Researcher: The target is a bacterial dsDNA-mimic protein: MHDVELWSLDELCDHAFAIFEELAVDNLTASDYQAYQQHYESQSYVDLVPPGEGWEELAGTELDPQLHFEAQIGLAGEAGAPDRVLARILLSRDKDESLCHALWRGQF

The starting minibinder is: ERYYFKFAISPEYKEAFKSQVDAVVQRALARAAGGEDKDETLEDLEEELEEVFEEFVELLREAGLLTEEAERSLRRFARRYFFMVRYDIRQQ

Folding the sequences together gives this model.
Amino acid sequence: MHDVELWSLDELCDHAFAIFEELAVDNLTASDYQAYQQHYESQSYVDLVPPGEGWEELAGTELDPQLHFEAQIGLAGEAGAPDRVLARILLSRDKDESLCHALWRGQF
Amino acid sequence: ERYYFKFAISPEYKEAFKSQVDAVVQRALARAAGGEDKDETLEDLEEELEEVFEEFVELLREAGLLTEEAERSLRRFARRYFFMVRYDIRQQ
Repeated sequence: MHDVELWSLDELCDHAFAIFEELAVDNLTASDYQAYQQHYESQSYVDLVPPGEGWEELAGTELDPQLHFEAQIGLAGEAGAPDRVLARILLSRDKDESLCHALWRGQF
Repeated sequence: ERYYFKFAISPEYKEAFKSQVDAVVQRALARAAGGEDKDETLEDLEEELEEVFEEFVELLREAGLLTEEAERSLRRFARRYFFMVRYDIRQQ
């Protein structure tokens, strides 16, 4: 695997945003999409975390903790308020791997 | 570590870019409201937004201000607007 091309973590976050922005209009409720439209510049974020439980079953494959991440896209809450997680997207750092599975708010 | 959206260009360039994007979007909305074919209108909009994006990338490059972050900011902004307008036009 010495020759595998990898996204940097910042590149993976931008990739996650791109996937989210392409698909959000068709997968979020109108209310959640409107909240994103209103607040994305000041509040939108990506958290990269280890994949949560259940992803191997959904993806139909074993996951590698060095390559596979769950990108959580959301709107940050003000102090004392919870964040609004809009999507959880399973992604690979391996540029040649076509791994992309999403769960949208309401499905998790 | 949380990664936040960054519009990595100065406010003046940001507003100029948004103004040009808005002009193209308003023309597309007017065409759709006037009864033109929706798919053709959206295809033309996508091409026109790409032209605005490419013009601003070159503008920043000539000014010595182009970075990968700035380019990503412009592309993300243009894509957001296209998908919002596509939604609006399809709801008509």

Where do they meet?

Modeller: The binder's N-terminal loop runs along a target strand, Ser44 to Asp47. Its third helix lies across target helices bearing acidic Asp14, Glu21 and Glu22 alongside Val25 and Tyr40. All structures and binding changes here are computed, and none is confirmed by measurement. Each step mutates the best binder so far, the template.

Researcher: Do arginine 76 to lysine and arginine 80 to lysine leave binding better or worse?

Modeller: Neither; predicted binding is about equal. Lys76 keeps the salt bridge to target Asp14. Lys80 stays against target Tyr40 and adds bonds to target Glu21 and Tyr36, without evident benefit. The template stays.

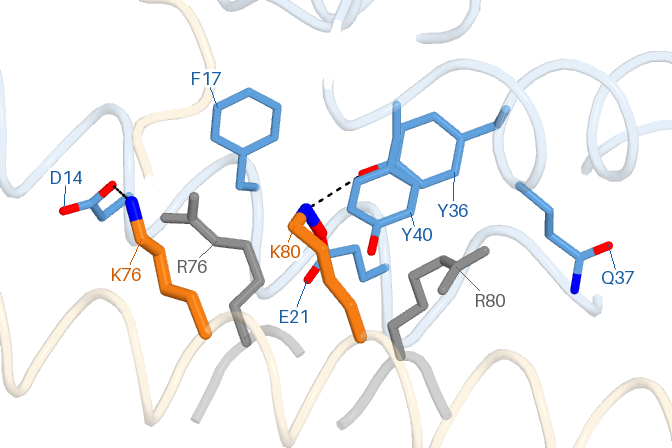
Arginines 76 and 80 to lysine, with old side chains gray, new ones orange and target residues, including Asp14, Glu21 and Tyr40, blue. These views use one predicted model apiece and draw its polar contacts as dashes; the text follows the consensus of the predictions, so the two can differ.

Researcher: Is the variant with tyrosine 4 to phenylalanine and arginine 80 to phenylalanine worse?

Modeller: No, it is predicted to be far better, and becomes the template. Tyr4 lay against target Tyr45; Phe4 also reaches target Gln43 and Ala76. Phe80 extends its predecessor's contact with target Tyr40 to Tyr36 and Gln37, while binder Phe83 gains target Ala24, Tyr33 and Tyr36. A ring plausibly suits this tyrosine-rich surface, but neither mutation can take sole credit.

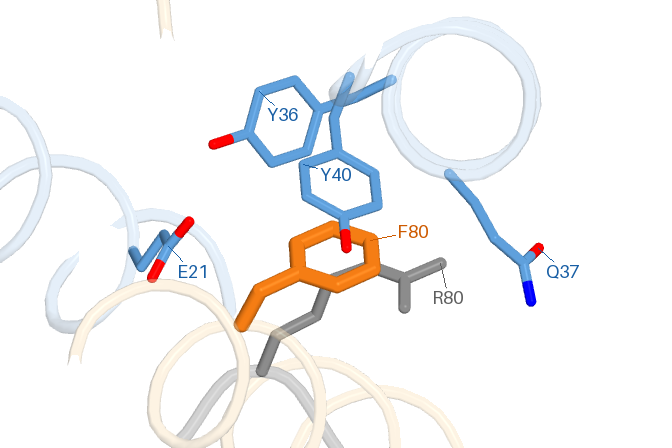
Arginine 80 to phenylalanine beside target Tyr36, Gln37 and Tyr40.

Researcher: Good or bad for binding: phenylalanine 5 to leucine with tyrosine 87 to leucine?

Modeller: Very bad, by prediction. Leu5 keeps target Tyr40 but trades Glu41 for Phe17. Tyr87 nestled against target Ala24, Val25, Leu28 and Tyr33 and hydrogen-bonded to the neighbouring loop's backbone; Leu87 only grazes Val25 and Tyr33. Leucine may be too short there.

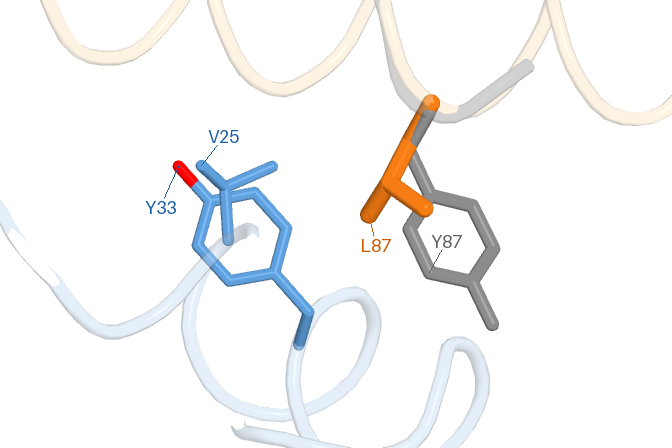
Tyrosine 87 to leucine near target Val25 and Tyr33, with the old binder laid onto the new pose.

Researcher: Briefly, what is the expected effect of phenylalanine 77 to aspartate with phenylalanine 80 to aspartate?

Modeller: They are expected to diminish binding greatly. Both rings rested on target Tyr40, and the variant has no reliable placement. Putting negative charges against an acidic target probably adds repulsion to the lost packing.

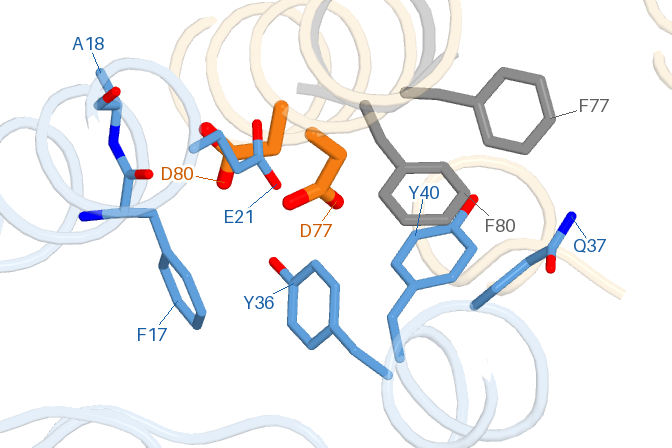
Phenylalanines 77 and 80 to aspartate, laid onto the earlier pose near target Tyr36, Gln37 and Tyr40.

Researcher: Tell me whether arginine 79 to aspartate with arginine 86 to glutamine binds better or worse.

Modeller: Far worse, in the prediction. Arg79 brushed target Ala18 and Glu21, while Arg86 paired with target Glu22 and touched Val25. No trustworthy pose emerges, but losing positive charges and adding a negative one beside these glutamates is a likely cause.

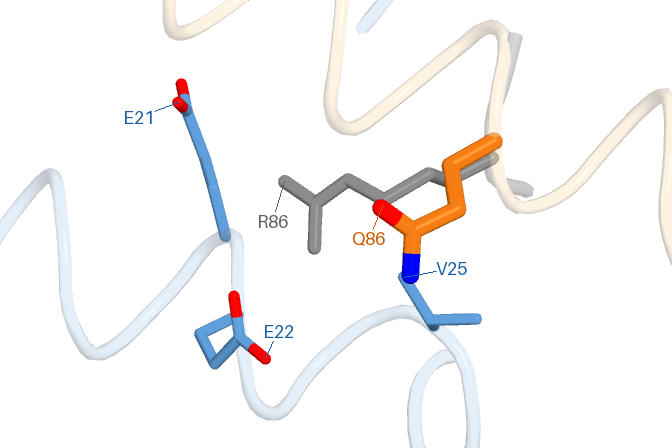
Arginine 86 to glutamine, laid onto the earlier pose near target Glu21, Glu22 and Val25.

Researcher: Is phenylalanine 7 to leucine with tyrosine 87 to phenylalanine worse than the template?

Modeller: Yes, it is modelled as much worse. Leu7 loses a faint contact with target Glu41, and binder Lys14 loses its salt bridge there. Phe87 keeps the ring's packing but, lacking a hydroxyl, cannot bond to the backbone of target Leu28, Thr29 and Ala30. This pair alone cannot show which change matters.

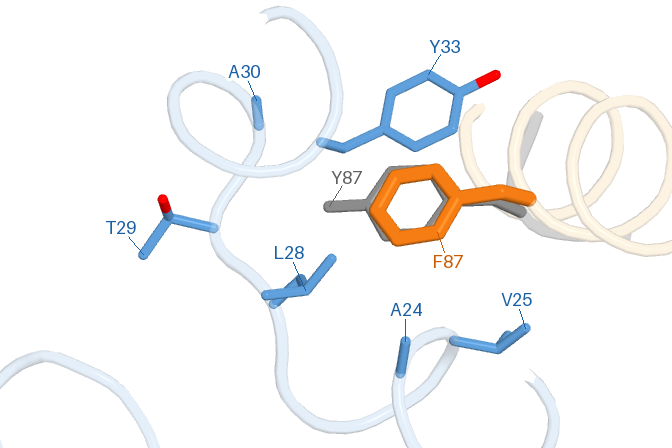
Tyrosine 87 to phenylalanine beside target Leu28, Thr29, Ala30 and Tyr33.

Researcher: Good or bad: valine 25 to lysine with arginine 72 to leucine?

Modeller: Good; predicted binding improves, and this becomes the template. The binder's Val25, in its first helix, had no lasting contact, whereas Lys25 grazes target Gln37. Leu72 gives up a salt bridge to target Asp14, but binder Arg79 takes one up and binder Arg76 packs against that aspartate. This rearrangement may help, though the mutations' shares are unresolved.

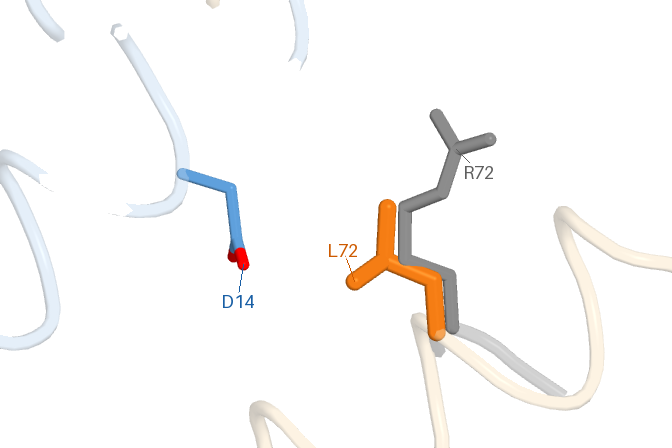
Arginine 72 to leucine beside target Asp14.

Researcher: What should I expect from arginine 79 to aspartate with tyrosine 87 to arginine?

Modeller: A large predicted loss of binding. Arg79 bridged target Asp14 and Glu21, and Tyr87 sat on target Val25, Leu28 and Tyr33. The variant cannot be placed with confidence. Aspartate presumably repels those acids, while arginine may fit the largely nonpolar patch poorly.

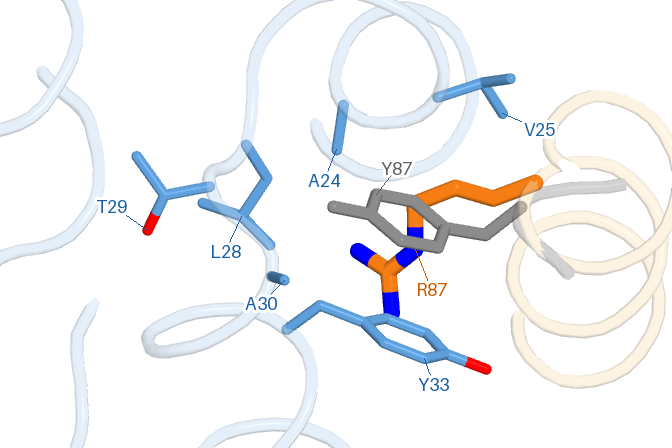
Tyrosine 87 to arginine, laid onto the earlier pose near target Val25, Leu28 and Tyr33.

Researcher: Does phenylalanine 4 to proline with tyrosine 87 to phenylalanine leave binding better or worse?

Modeller: Neither; computed binding looks about equal, so the template stays. Pro4 only skims target Ser44 and Tyr45, giving up Phe4's packing, though binder Glu1 gains backbone hydrogen bonds with target Asp47 and Leu48 that may compensate. Phe87 again packs without the loop hydrogen bonds, suggesting they are dispensable.

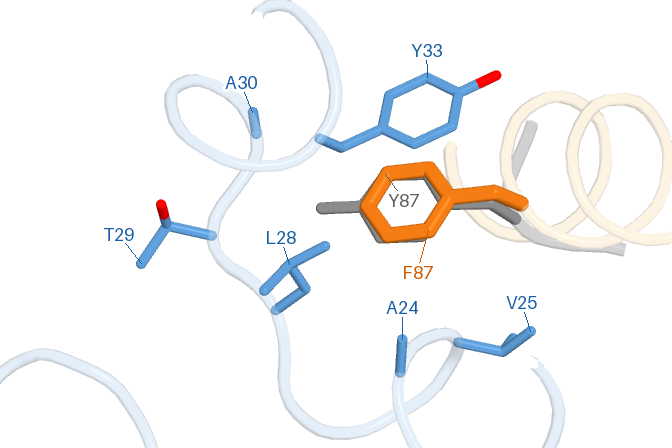
Tyrosine 87 to phenylalanine among target Ala24, Val25, Leu28 and Tyr33.

Researcher: Is the variant with tyrosine 87 to alanine and arginine 90 to histidine worse?

Modeller: Yes, far worse by prediction. Ala87 retains only target Val25, and His90 loses Arg90's contact with that same valine. A methyl group probably leaves too much of the ring's patch uncovered, although His90 may share the blame.

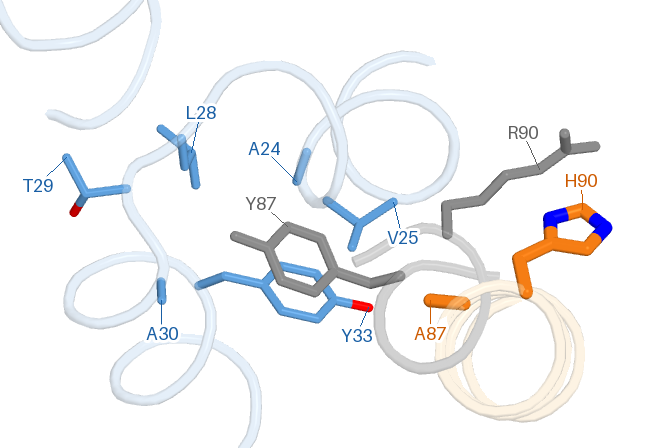
Tyrosine 87 to alanine and arginine 90 to histidine near target Val25, Leu28 and Tyr33.

Researcher: Good or bad for binding: phenylalanine 83 to leucine with methionine 84 to arginine?

Modeller: Bad, by a wide predicted margin. Phe83 spanned target Glu21, Ala24, Val25, Tyr33 and Tyr36; Leu83 meets just Glu21 and Glu22. Arg84 keeps target Gln37 but exchanges Met84's hold on target Tyr33 for Tyr40. Withdrawal from the surface around that Tyr33 may be the cost.

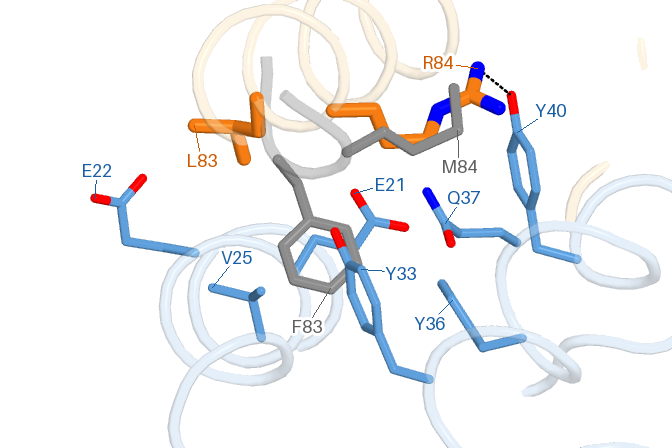
Phenylalanine 83 to leucine and methionine 84 to arginine near target Glu21, Tyr33 and Tyr40.

Researcher: For my report, what is the expected effect of phenylalanine 80 to arginine with phenylalanine 83 to leucine?

Modeller: Binding is expected to fall sharply. Arg80 gains a salt bridge to target Glu21 but loses target Tyr36 and Gln37, and Leu83 again reaches only the glutamates. The added charge pair apparently cannot replace the aromatic packing.

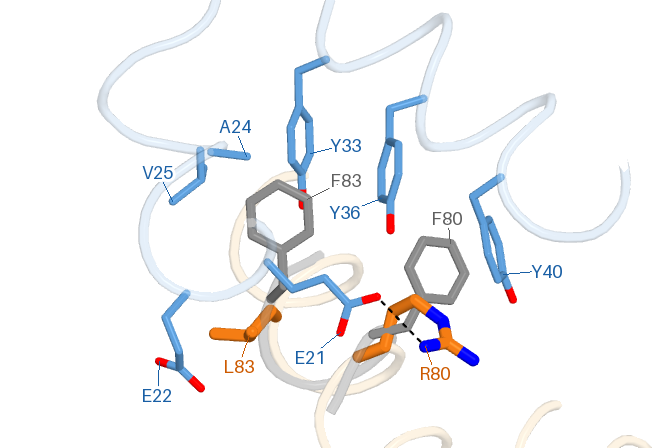
Phenylalanine 80 to arginine and phenylalanine 83 to leucine near target Glu21, Tyr33 and Tyr36.

Researcher: Better or worse: phenylalanine 7 to tyrosine with lysine 14 to alanine?

Modeller: Neither; modelled binding is much the same, and the template stands. Both original residues only brushed target Glu41. Tyr7 still does, while Ala14 has no stable contact, so little direct contact is lost.

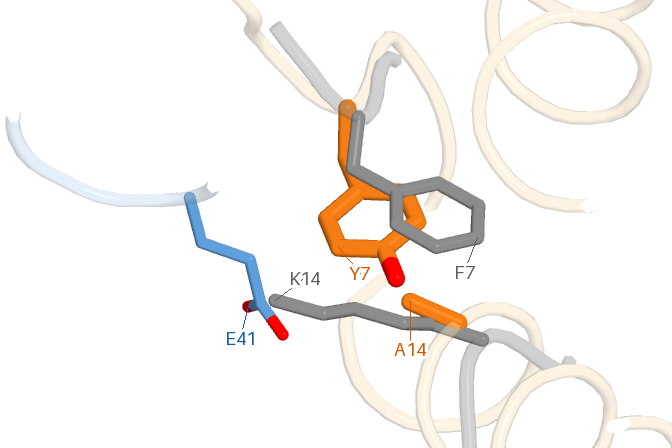
Phenylalanine 7 to tyrosine and lysine 14 to alanine beside target Glu41.

Researcher: Is tyrosine 3 to phenylalanine with phenylalanine 83 to tyrosine worse?

Modeller: Yes, it is predicted to be much worse. Phe3 keeps the backbone bond to target Val46 and contact with Cys13, but trades target Asp10 and Phe17 for Leu48. Tyr83, like leucine, meets only target Glu21 and Glu22. Its hydroxyl may not fit where Phe83 sat, though that mutation is not isolated.

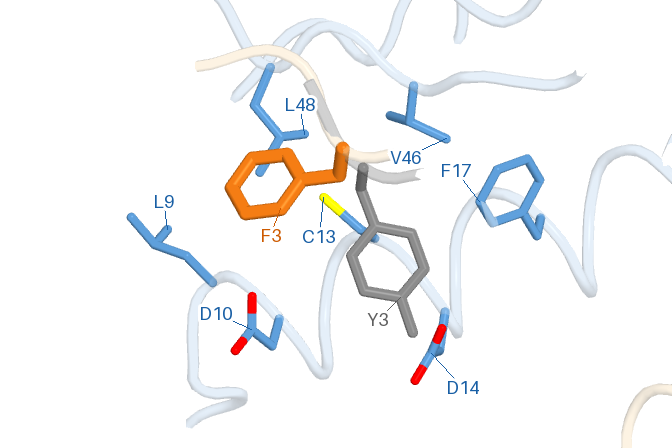
Tyrosine 3 to phenylalanine near target Asp10, Cys13, Phe17 and Leu48.

Researcher: Good or bad: glutamate 1 to valine with tyrosine 3 to methionine?

Modeller: Neither, according to the prediction, so the template is unchanged. Glu1 barely reached the target strand, whereas Val1 bonds backbone to backbone with target Leu48. Met3 loses target Phe17 but keeps Asp10, Cys13 and the Val46 backbone bond, so a ring seems unnecessary here.

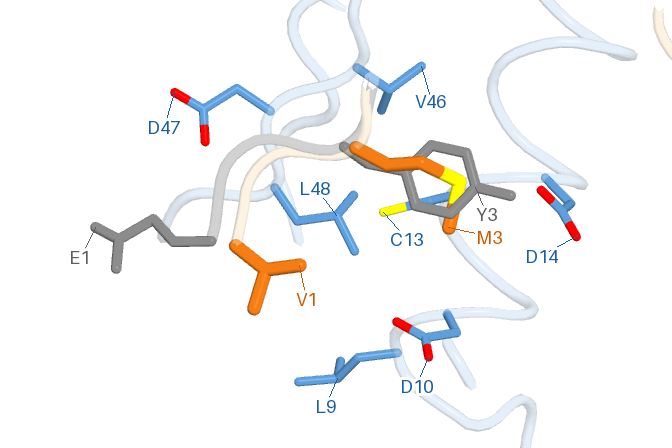
Glutamate 1 to valine and tyrosine 3 to methionine near target Cys13, Val46 and Leu48.

Researcher: What is the expected effect of arginine 2 to isoleucine with tyrosine 3 to arginine?

Modeller: Essentially none is expected, and the template stays. Ile2 still lies on target Tyr45 and Asp47 but loses the salt bridges to Asp47 and Asp83. Arg3 keeps its backbone bond and pairs with target Asp10, perhaps offsetting that loss.

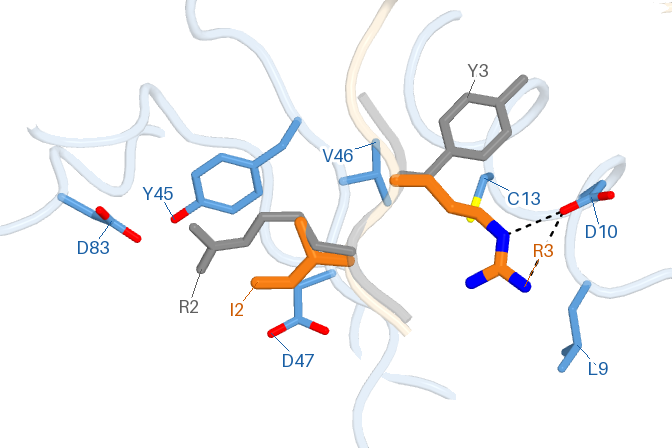
Arginine 2 to isoleucine and tyrosine 3 to arginine near target Asp10, Tyr45, Asp47 and Asp83.

Researcher: Tell me whether glycine 34 to alanine with tyrosine 87 to phenylalanine binds better or worse.

Modeller: Neither; predicted binding is about level, and the template holds. Position 34 makes no lasting contact either way, and Phe87 preserves packing on target Val25, Leu28 and Tyr33. The ring seems to matter more than its hydroxyl. That casts suspicion on Leu7 in the earlier pairing, though the contacts there hardly explain so large a loss.

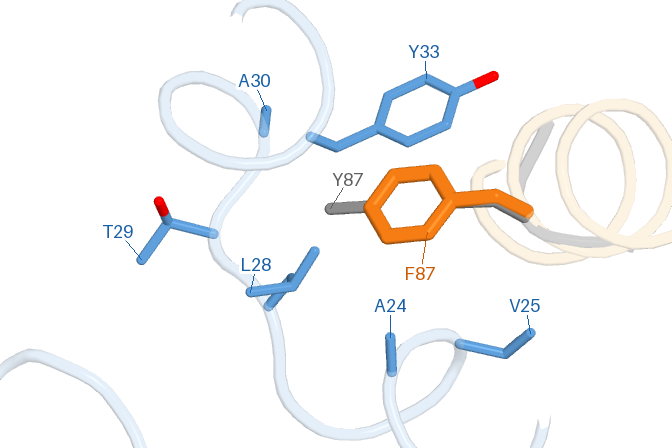
Tyrosine 87 to phenylalanine beside target Val25, Leu28 and Tyr33.

Researcher: Is glutamate 1 to methionine with tyrosine 87 to glutamate worse?

Modeller: Yes, far worse in the prediction. Glu1 only skimmed the target, whereas Tyr87 covered the patch at target Val25, Leu28 and Tyr33. With no dependable pose, I can only infer that a carboxylate suits that nonpolar surface poorly.

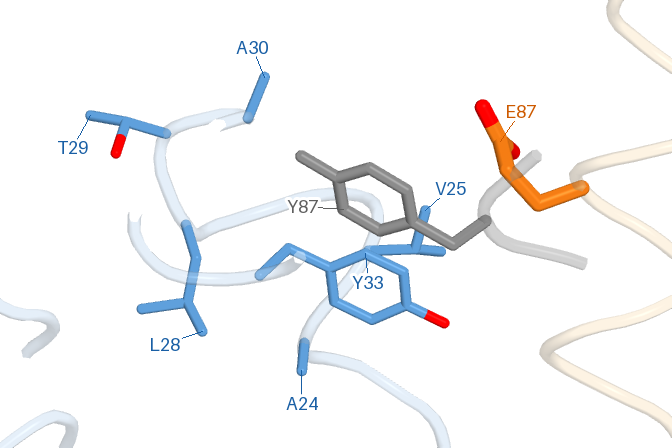
Tyrosine 87 to glutamate, laid onto the earlier pose near target Val25, Leu28 and Tyr33.

Researcher: Which design is best overall?

Modeller: The template carrying tyrosine 4 to phenylalanine, valine 25 to lysine, arginine 72 to leucine and arginine 80 to phenylalanine. It has a confidently modelled interface and is predicted to bind far better than the start: ERYFFKFAISPEYKEAFKSQVDAVKQRALARAAGGEDKDETLEDLEEELEEVFEEFVELLREAGLLTEEAELSLRRFARFYFFMVRYDIRQQ

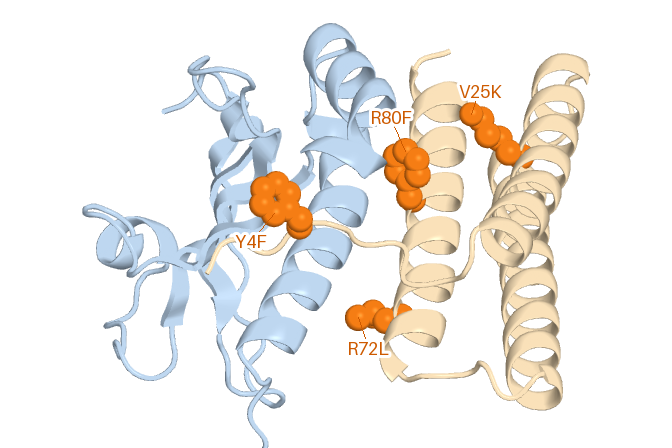
The final complex, with the target pale blue, the binder pale orange and side chains that differ from the start as orange spheres.

Researcher: What does this target want from a binder?

Modeller: The mutations come in pairs, so individual preferences are inferred. The predictions favor a nonpolar face on the binder's third helix: phenylalanines at 77, 80 and 83, methionine at 84, and tyrosine or phenylalanine at 87, together covering target Val25, Leu28, Tyr33, Tyr36 and Tyr40. Beside it they favor positive side chains at 76, 79 and 86, facing target Asp14, Glu21 and Glu22.

In the binder's N-terminal loop, positions 3 and 5 make backbone bonds to the target strand. Positions 1 to 4 tolerate varied side chains, while rings look safer at 5 and 7. The predictions argue against acids at 77, 79, 80 or 87, leucine or tyrosine at 83, and giving up the ring at 87.